Engineering an antibody Fv against a Devosia GYD family protein

The target is a GYD family protein from Devosia, and the sequence used may be one domain of it. The site spans two helices, where small and nonpolar residues are bordered by charged ones.

Target sequence: MSKYIMLLNWTDQGIKTIKDSAGRYDAAKASAKQAGITFEAVYMTFGQYDQLIVADAPSDEAIATFILRASALGNVRGTTLKAFDESQYRKITAAV

Starting Fv: VH: EVQLVQSGAEVKKPGSSVKVSCKASGYNMLLFPIHWVRQAPGQSLEWIGYIDALESKIDYNQKFKNRATLTVDNPTNTAYMELSSLRSEDTAFYYCVNEEFLIFYWGQGTLVTVSS VL: DIQLTQSPSTLSASVGDRVTITCRASESFDEEKKEFFTWFQQKPGKAPKLLMYAVSNLASGVPSRFSGSGSGTEFTLTISSLQPDDFATYYCQQSWKRPWSFGQGTKVEVK

Modelled complex:
């Protein structure tokens, strides 16, 4: 399991139908679970991004496939970061 | 709203095979899983199986595993369901269903009639 | 395999009536599994149409007189004030476990 941070913006379609956003999120979270992906946290944010989602995924391919499908629905676009938690961060930097 | 278009009605003899097609106009439905479901006249719905072309996954209801074959043709954006060794009990409407994150879009259905 | 049993099988009602359809599952659905519980509407000669997804979310274009709820083994679809367009057959469905399961259907017909 690896950790990822998804930084998302609503597209024009996504914001015009914003009342549907919570339902879309519920469906996406459930669909991610079937692919072995767990959403640990979600935030609606002000500033450069509209949503931030912290996820665990079993592989780069699993999260990449999920992101492509989510984007293809046309309501969100974004950037995804592969993340290392505090324990991993400490281990990596100590080994330098 | 996504519209899935299926091939036309078929009349078949017992022991033969049928191949039903399913395609969305102007949309790449093969980005998402395609399920096949049938409904005998006056009866409820029965899941046949699914194909996920993007993840290269395929699974069948055990009832159909030896008779049903699900395929896709990426260049034509078309999904296919083939059912072999047809019997009169296979007379049903056959539906393709595109699953887009728990949003289910249904084709119009294809009536397959198996008569002896 | 998961079995879904709907009640009633047939329901006679008038325009304006409050209608409730129940679906019982052979296994208990926890908070994560229940999100895979769906309702479809089917009119004669037509394909099923998505009505409710993830228990309680209305599909696009579905009027707010429809509502869904449930957890564990029991799920309900409610129409608060029946309209002429609502005379149809309703199916519950689960997609958590393969094979998918469908209820046997509830036909809502004019009284």
């Amino acid at each position: 399991m690896s950790k990822y941070i998804m930084l998302l913006n609503w597209t024009d379609q996504g914001i015009k139908t914003i009342k549907d956003s919570a339902g879309r999120y519920d469906a996406a979270k459930a669909s991610a679970k079937q692919a072995g992906i767990t959403f640990e946290a979600v935030y609606m944010t002000f500033g450069q991004y509209d949503q931030l989602i912290v996820a665990d995924a079993p592989s780069d391919e699993a999260i990449a496939t999920f992101i492509l499908r989510a984007s293809a629905l046309g309501n969100v676009r974004g950037t995804t970061l592969k993340a290392f938690d505090e324990s991993q961060y400490r281990k990596i930097t100590a080994a330098v | 709203e996504v519209q899935l278009v299926q091939s036309g009605a078929e009349v078949k003899k017992p022991g033969s095979s049928v191949k039903v097609s399913c395609k969305a106009s102007g949309y790449n439905m093969l980005l998402f899983p395609i399920h096949w479901v049938r409904q005998a006249p006056g009866q409820s719905l029965e899941w046949i199986g699914y194909i996920d072309a993007l993840e290269s996954k395929i699974d069948y209801n055990q009832k159909f595993k030896n008779r049903a074959t699900l395929t896709v043709d990426n260049p034509t954006n078309t999904a296919y369901m083939e059912l072999s060794s047809l019997r009169s009990e296979d007379t049903a409407f056959y539906y393709c269903v595109n699953e887009e994150f728990l949003i289910f879009y249904w084709g119009q259905g294809t009536l397959v009639t198996v008569s002896s | 395999d998961i079995q879904l049993t709907q009640s009633p099988s047939t329901l006679s009602a008038s325009v304006g009536d409050r209608v409730t359809i129940t679906c019982r599952a052979s296994e208990s659905f926890d908070e994560e599994k229940k999100e895979f519980f769906t309702w479809f509407q089917q009119k004669p000669g037509k394909a099923p149409k998505l009505l409710m997804y993830a228990v309680s979310n209305l599909a696009s274009g579905v009027p707010s007189r429809f509502s869904g709820s449930g957890s564990g083994t029991e799920f309900t679809l409610t129409i608060s004030s029946l309209q002429p367009d609502d005379f149809a057959t309703y199916y519950c469905q689960q997609s958590w476990k393969r094979p998918w399961s469908f209820g046997q259907g509830t036909k809502v017909e004019v009284k």

All structures and outcomes here are predicted by computation, and none has been checked at the bench. Numbering is sequential along each chain. Binder residues are labelled VH or VL, and unlabelled residues belong to the target.

At the start, VH Phe101 lies across both helices, touching Ala27, Ala28, Ser31, Phe66, Arg69, Ala70 and Leu73. VH Asp52 and VH Glu55 form salt bridges with Arg69. Each trial edits the best design so far, called the reference, and is compared with it.

Trial 1 combines VH p.Leu31Ser, p.Asp52Glu and p.Phe101Leu with VL p.Ser95Asp. Predicted binding is much weaker. The edits remove the central aromatic ring and lengthen an acid paired with Arg69. Either could disturb the fit, but the complex is too uncertain to show new contacts.

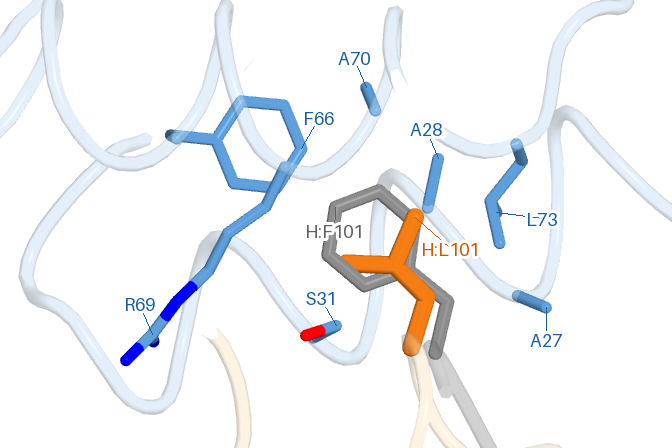
VH p.Phe101Leu is shown with the old side chain gray, the new one orange, and target residues including Phe66 and Leu73 blue. Here and below, any dashes link polar atoms that lie close in one sampled model; the text counts only contacts that most of the models share.

Trial 2 makes VH p.Leu31Trp and p.Phe101Ile with VL p.Glu35Ile and p.Phe36Tyr. Predicted binding falls sharply, and no reliable placement emerges. Branched isoleucine may substitute poorly for the flat ring of VH Phe101, although the other edits could contribute.

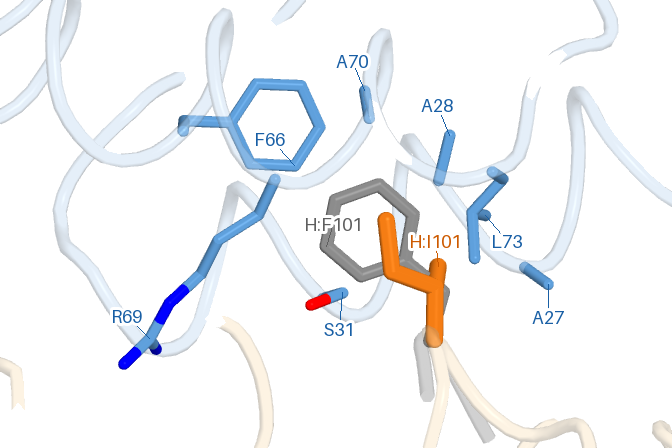
VH p.Phe101Ile appears with target Ala28, Phe66 and Leu73.

Trial 3 introduces VH p.Leu54Val, p.Glu100Ala and p.Leu102Phe with VL p.Glu32Asp. Predicted binding is about the same, so the reference stays. The larger VH Phe102 reaches Ala30 as well as Ala27, while the shortened VH Val54 and VH Ala100 only graze the target. The salt bridge to Lys33 passes from VL position 32 to VL Glu35. Gains and losses may cancel.

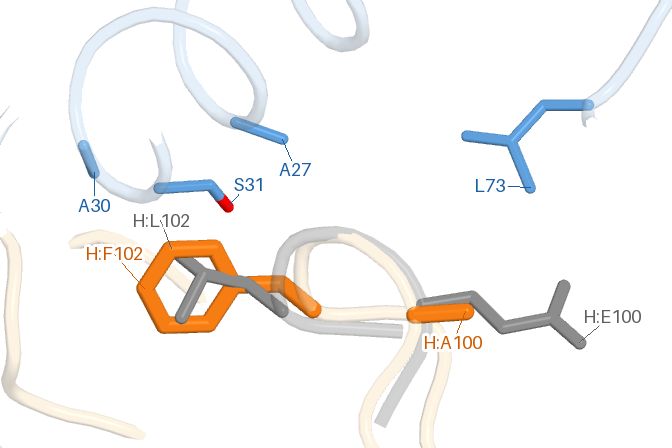
VH p.Leu102Phe and p.Glu100Ala appear with target Ala27, Ala30 and Leu73.

Trial 4 pairs VH p.Phe32Pro with VL p.Phe36Ile, and binding is predicted to be far weaker. Proline gives up the ring's packing against Arg69 and Leu73, while isoleucine keeps Ala30 but loses Gln34. Covering less of both helices is a plausible cause.

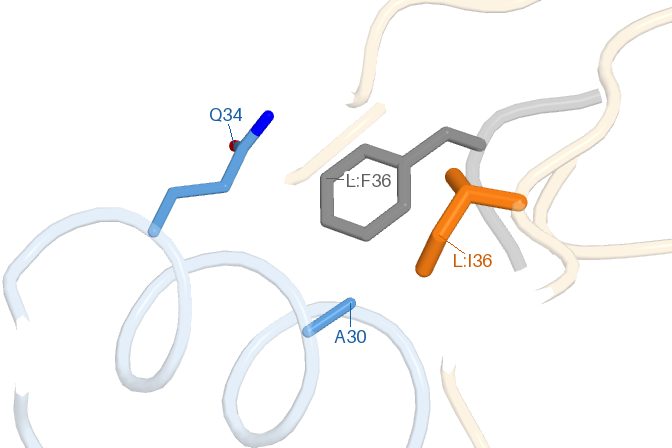
VL p.Phe36Ile appears with target Ala30 and Gln34.

Trial 5 tests VH p.Leu31Ile, p.Pro33Leu and p.Leu102Lys with VL p.Tyr53Leu. Modelled binding is much weaker. VH Lys102 exchanges nonpolar contact with Ala27 for a hydrogen bond to Gln34, and VL Leu53 loses the tyrosine's contacts with Gly23 and Ala27. The new bond apparently cannot repay the lost packing.

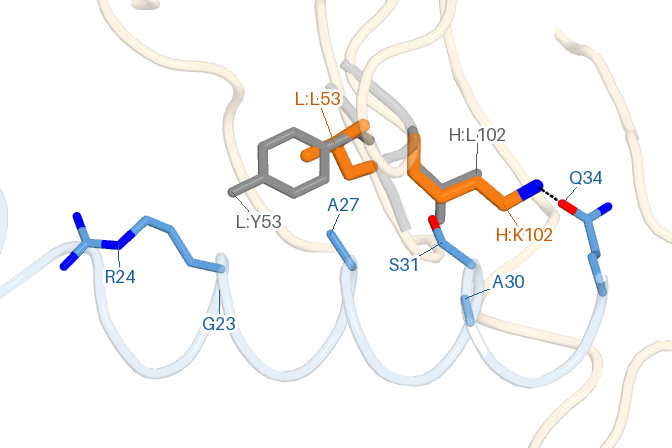
VH p.Leu102Lys and VL p.Tyr53Leu appear with target Gly23, Ala27 and Gln34.

Trial 6 joins VH p.Phe101Asn to VL p.Glu32Asp. Predicted binding weakens greatly. The small, polar asparagine hydrogen bonds to Ser31 but no longer reaches Ala27, Phe66, Arg69 or Ala70. VL Asp32 keeps the Lys33 salt bridge and is tolerated in trial 3, so the missing ring is the likelier cause.

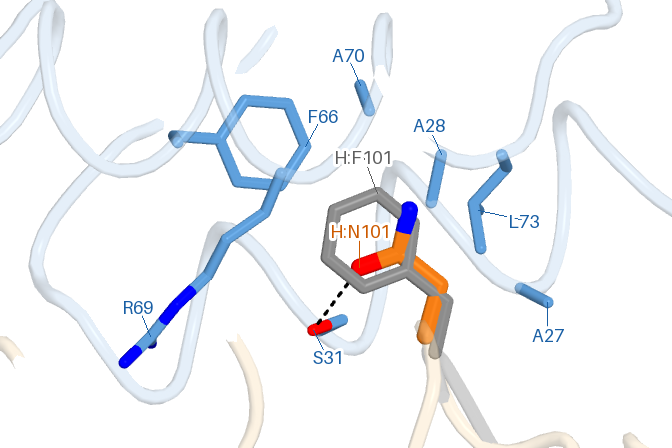
VH p.Phe101Asn appears with target Ser31, Phe66 and Ala70.

Trial 7 makes VH p.Phe32Ile, p.Asp52Gly, p.Glu99Lys and p.Leu102Ala. The result is far weaker predicted binding, without a dependable structure. Removing both a ring and an acid that contact Arg69 may be costly, but the effects cannot be separated.

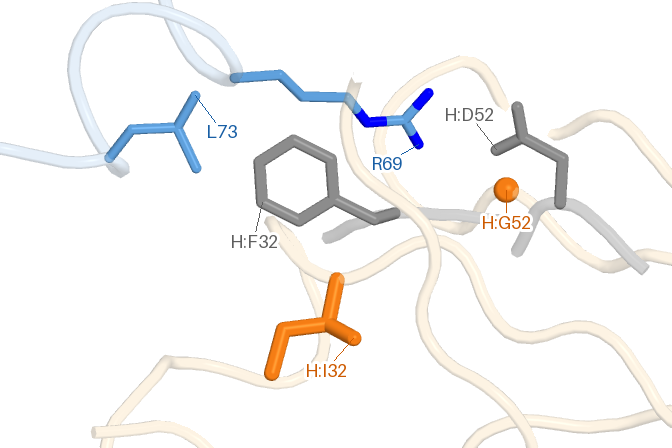
VH p.Phe32Ile and p.Asp52Gly appear with target Arg69 and Leu73.

Trial 8 combines VH p.Phe101Pro with VL p.Tyr53Phe, p.Asn57Asp and p.Ser95Lys. Binding is expected to be much weaker, and the new contacts are unresolved. Proline lacks phenylalanine's reach and restricts the backbone, which could distort the central loop.

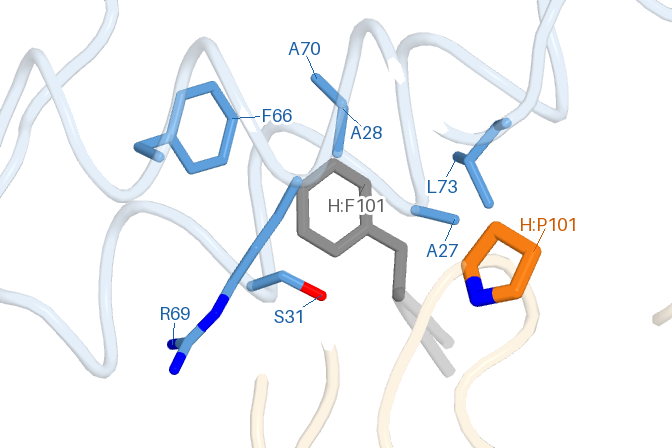
VH p.Phe101Pro appears with target Ala28, Phe66 and Leu73.

Trial 9 introduces VH p.Met29Leu, p.Glu55Thr, p.Glu100Pro and p.Leu102Phe. Predicted binding is far weaker. VH Phe102 again reaches Ala30, but VH Thr55 loses the Arg69 salt bridge and VH Pro100 scarcely meets Leu73. The unedited VL Tyr53 also loses Gly23 and Ala27, suggesting a wider shift in fit.

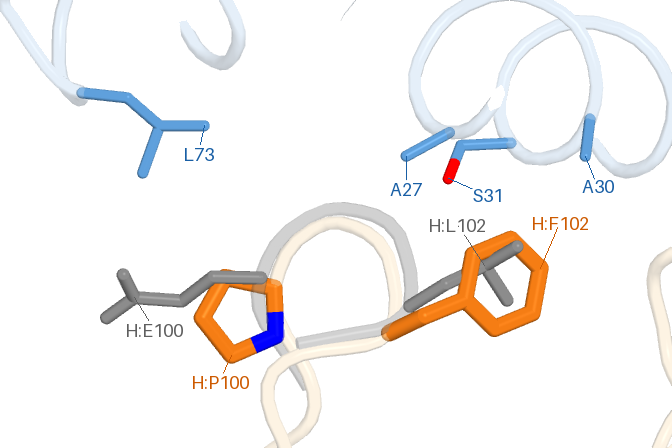
VH p.Leu102Phe and p.Glu100Pro appear with target Ala27, Ala30 and Leu73.

Trial 10 tests VH p.Phe32Ile with VL p.Glu32Val, p.Phe36Glu and p.Tyr53Ser. Computed binding weakens sharply, and the Fv cannot be placed reliably. The edits strip out aromatic packing on both helices along with the Lys33 salt bridge, probably too much to lose together.

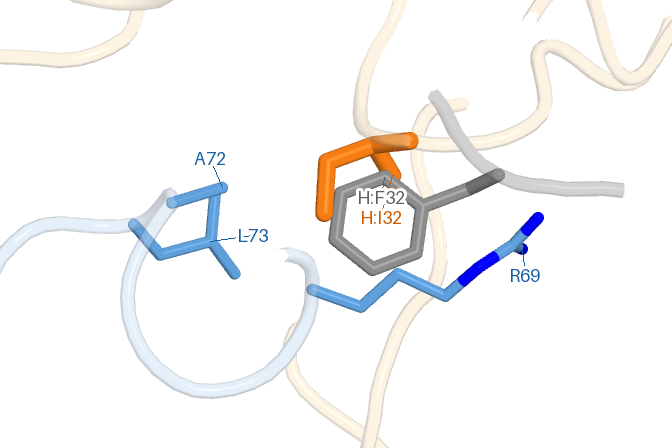
VH p.Phe32Ile appears with target Arg69, Ala72 and Leu73.

Trial 11 pairs VL p.Glu32Asp with VL p.Glu35Leu. Predicted binding is stronger, and this design replaces the starting Fv as the reference. VL Glu35 holds a negative charge near Asp26, whereas leucine packs against Asp26 and Ala30, presumably relieving repulsion. VL Asp32 forms salt bridges with Lys29 as well as Lys33, so both edits may help.

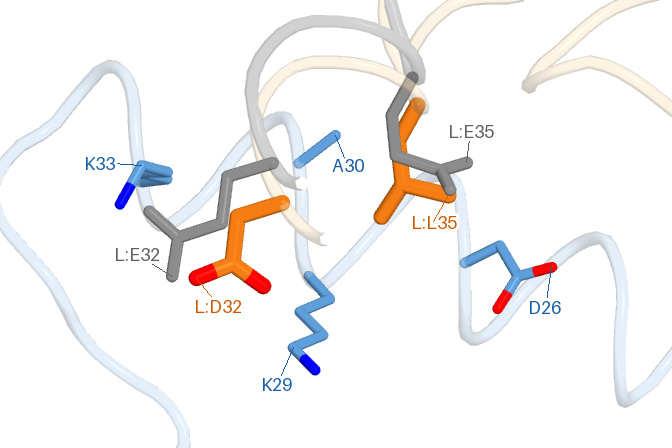
VL p.Glu32Asp and p.Glu35Leu appear with target Asp26, Lys29, Ala30 and Lys33.

Trial 12 combines VH p.Glu55Ile with VL p.Phe36Tyr, p.Asn57Tyr and p.Trp96Tyr. Modelled binding strengthens, and all four edits enter the reference. VL Tyr57 keeps asparagine's contact with Gly23 and hydrogen bond to Asp26, while adding packing against Ala22 and Asp26. VL Tyr36 gains a hydrogen bond to the Ala30 backbone. These gains seem to outweigh the loss of an Arg69 salt bridge at VH position 55 and of Lys33 packing at VL position 96.

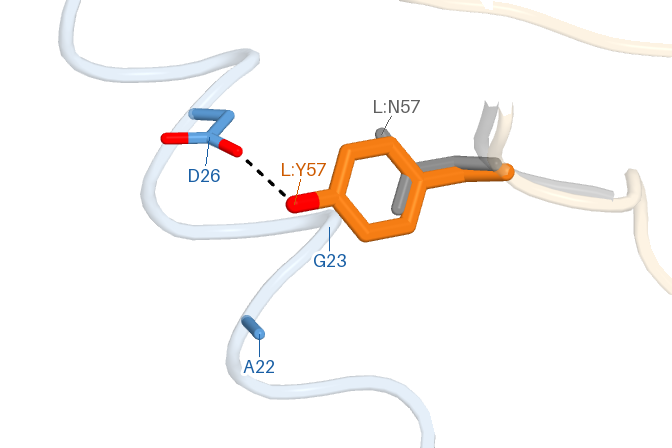
VL p.Asn57Tyr appears with target Ala22, Gly23 and Asp26.

Trial 13 makes VH p.Glu99Asp and p.Glu100Gln with VL p.Glu31Asp and p.Tyr36Leu. Binding is predicted to be stronger, making this the reference. VL Leu36 still rests against Ala30 and Gln34 but lacks tyrosine's hydrogen bond. VH Gln100 largely loses Leu73, and neither new aspartate steadily touches the target. Although VL Asp32 gains packing against Lys29, the contacts do not readily explain the improvement.

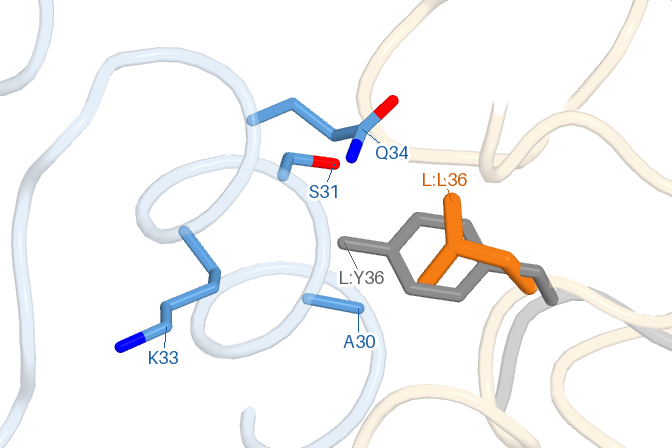
VL p.Tyr36Leu appears with target Ala30 and Gln34.

Trial 14 introduces VH p.Phe32Leu and p.Phe101Leu with VL p.Leu36Gln and p.Tyr96Phe. Predicted binding is weaker, so the reference stands. VH Leu32 loses Leu73, and VH Leu101 loses Arg69 while keeping the ring's other partners. VL Gln36 gains a hydrogen bond to Gln34 as VL Phe96 loses one. Leucine appears to be only a partial substitute for the VH rings.

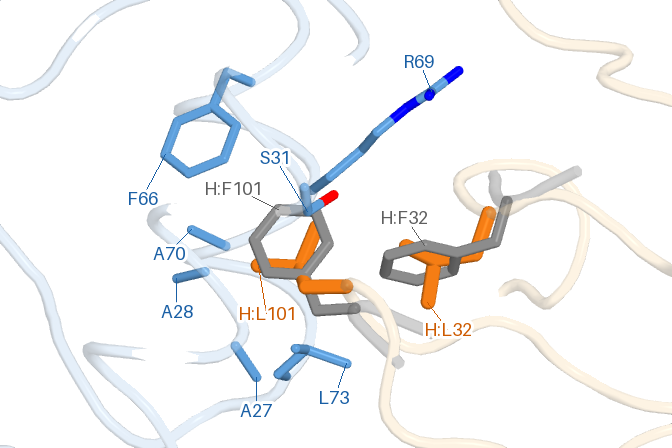
VH p.Phe101Leu and p.Phe32Leu appear with target Phe66, Arg69 and Leu73.

Trial 15 tests VH p.Leu31Trp and p.Asp52Gly with VL p.Leu36Phe and p.Ser95Arg. Much weaker binding is predicted, with no trustworthy arrangement of the complex. Glycine cannot replace the salt bridge to Arg69, and the three larger side chains might crowd the interface.

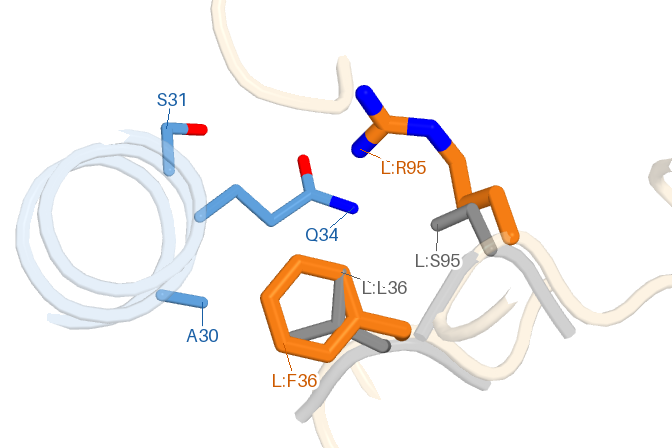
VL p.Leu36Phe and p.Ser95Arg appear with target Ala30, Ser31 and Gln34.

Trial 16 pairs VH p.Asp52Asn with VL p.Ser95Phe, and predicted binding is far weaker. Asparagine has roughly aspartate's shape without its charge, so the Arg69 salt bridge becomes a hydrogen bond, and VH Leu54 also loses that arginine. VL Phe95 gains a backbone hydrogen bond to Gln34 while VL Tyr96 loses its own. The charge probably matters, though the bulky VL edit may share the blame.

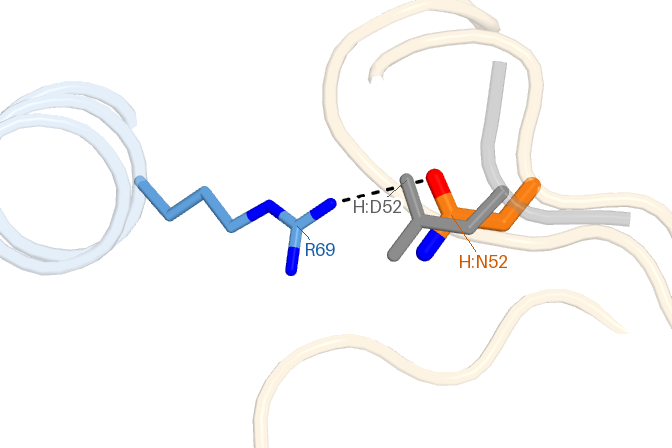
VH p.Asp52Asn appears with target Arg69.

Trial 17 combines VH p.Gln100Trp, p.Phe101Ile and p.Leu102Thr with VL p.Leu36Val. Modelled binding is much weaker. VH Trp100 gains packing against Leu73, but VH Ile101 loses Phe66, VH Thr102 only brushes Ala27, and VL Val36 loses Gln34. Added bulk at one position apparently cannot offset shorter side chains at the others.

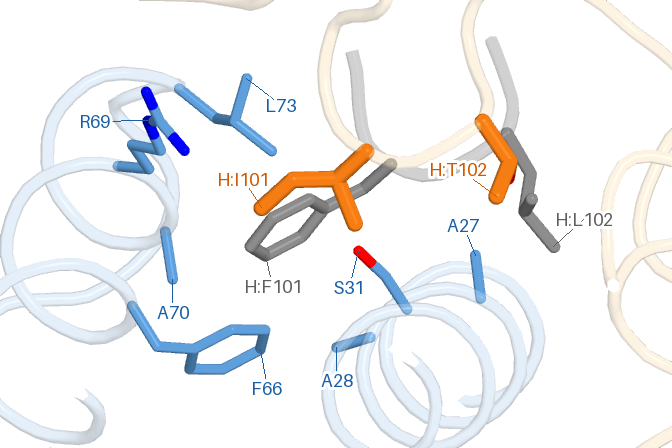
VH p.Phe101Ile and p.Leu102Thr appear with target Ala27, Phe66 and Leu73.

The best design is that of trial 13, with a confidently modelled interface and far stronger predicted binding than the start. It carries VH p.Glu55Ile, p.Glu99Asp and p.Glu100Gln, together with VL p.Glu31Asp, p.Glu32Asp, p.Glu35Leu, p.Phe36Leu, p.Asn57Tyr and p.Trp96Tyr.

Final Fv: VH: EVQLVQSGAEVKKPGSSVKVSCKASGYNMLLFPIHWVRQAPGQSLEWIGYIDALISKIDYNQKFKNRATLTVDNPTNTAYMELSSLRSEDTAFYYCVNDQFLIFYWGQGTLVTVSS VL: DIQLTQSPSTLSASVGDRVTITCRASESFDDDKKLLFTWFQQKPGKAPKLLMYAVSYLASGVPSRFSGSGSGTEFTLTISSLQPDDFATYYCQQSYKRPWSFGQGTKVEVK

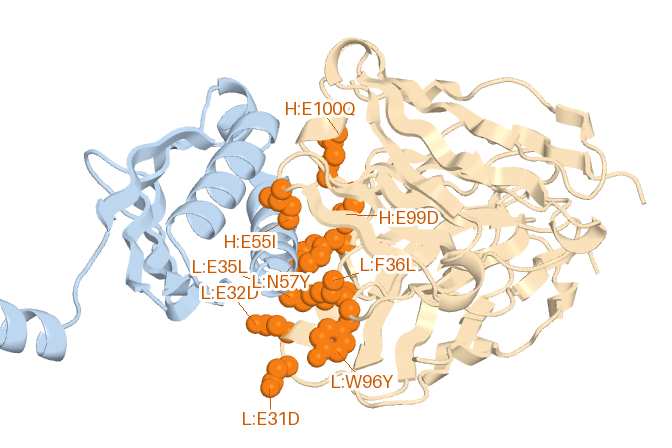
The final complex shows the target in pale blue and the binder in pale orange, with side chains that differ from the start as orange spheres.

For this target, the predictions favor VH Phe101 spanning the two helices, VH Phe32 covering Arg69 and Leu73, and the charge of VH Asp52 against Arg69. Along the other helix, they favor a sizeable nonpolar residue at VH position 102 and tyrosines at VL positions 53 and 57, whose rings can lie close to glycine and alanine. They also favor VL Asp32 near Lys29, leucines at VL positions 35 and 36 over Ala30, and a backbone hydrogen bond between VL Tyr96 and Gln34.

The predictions argue against shrinking the central rings, neutralizing VH Asp52, putting proline into the contacting VH loops, or leaving an acid beside Asp26. Because every trial combines edits, each of these preferences is an inference from the overall pattern.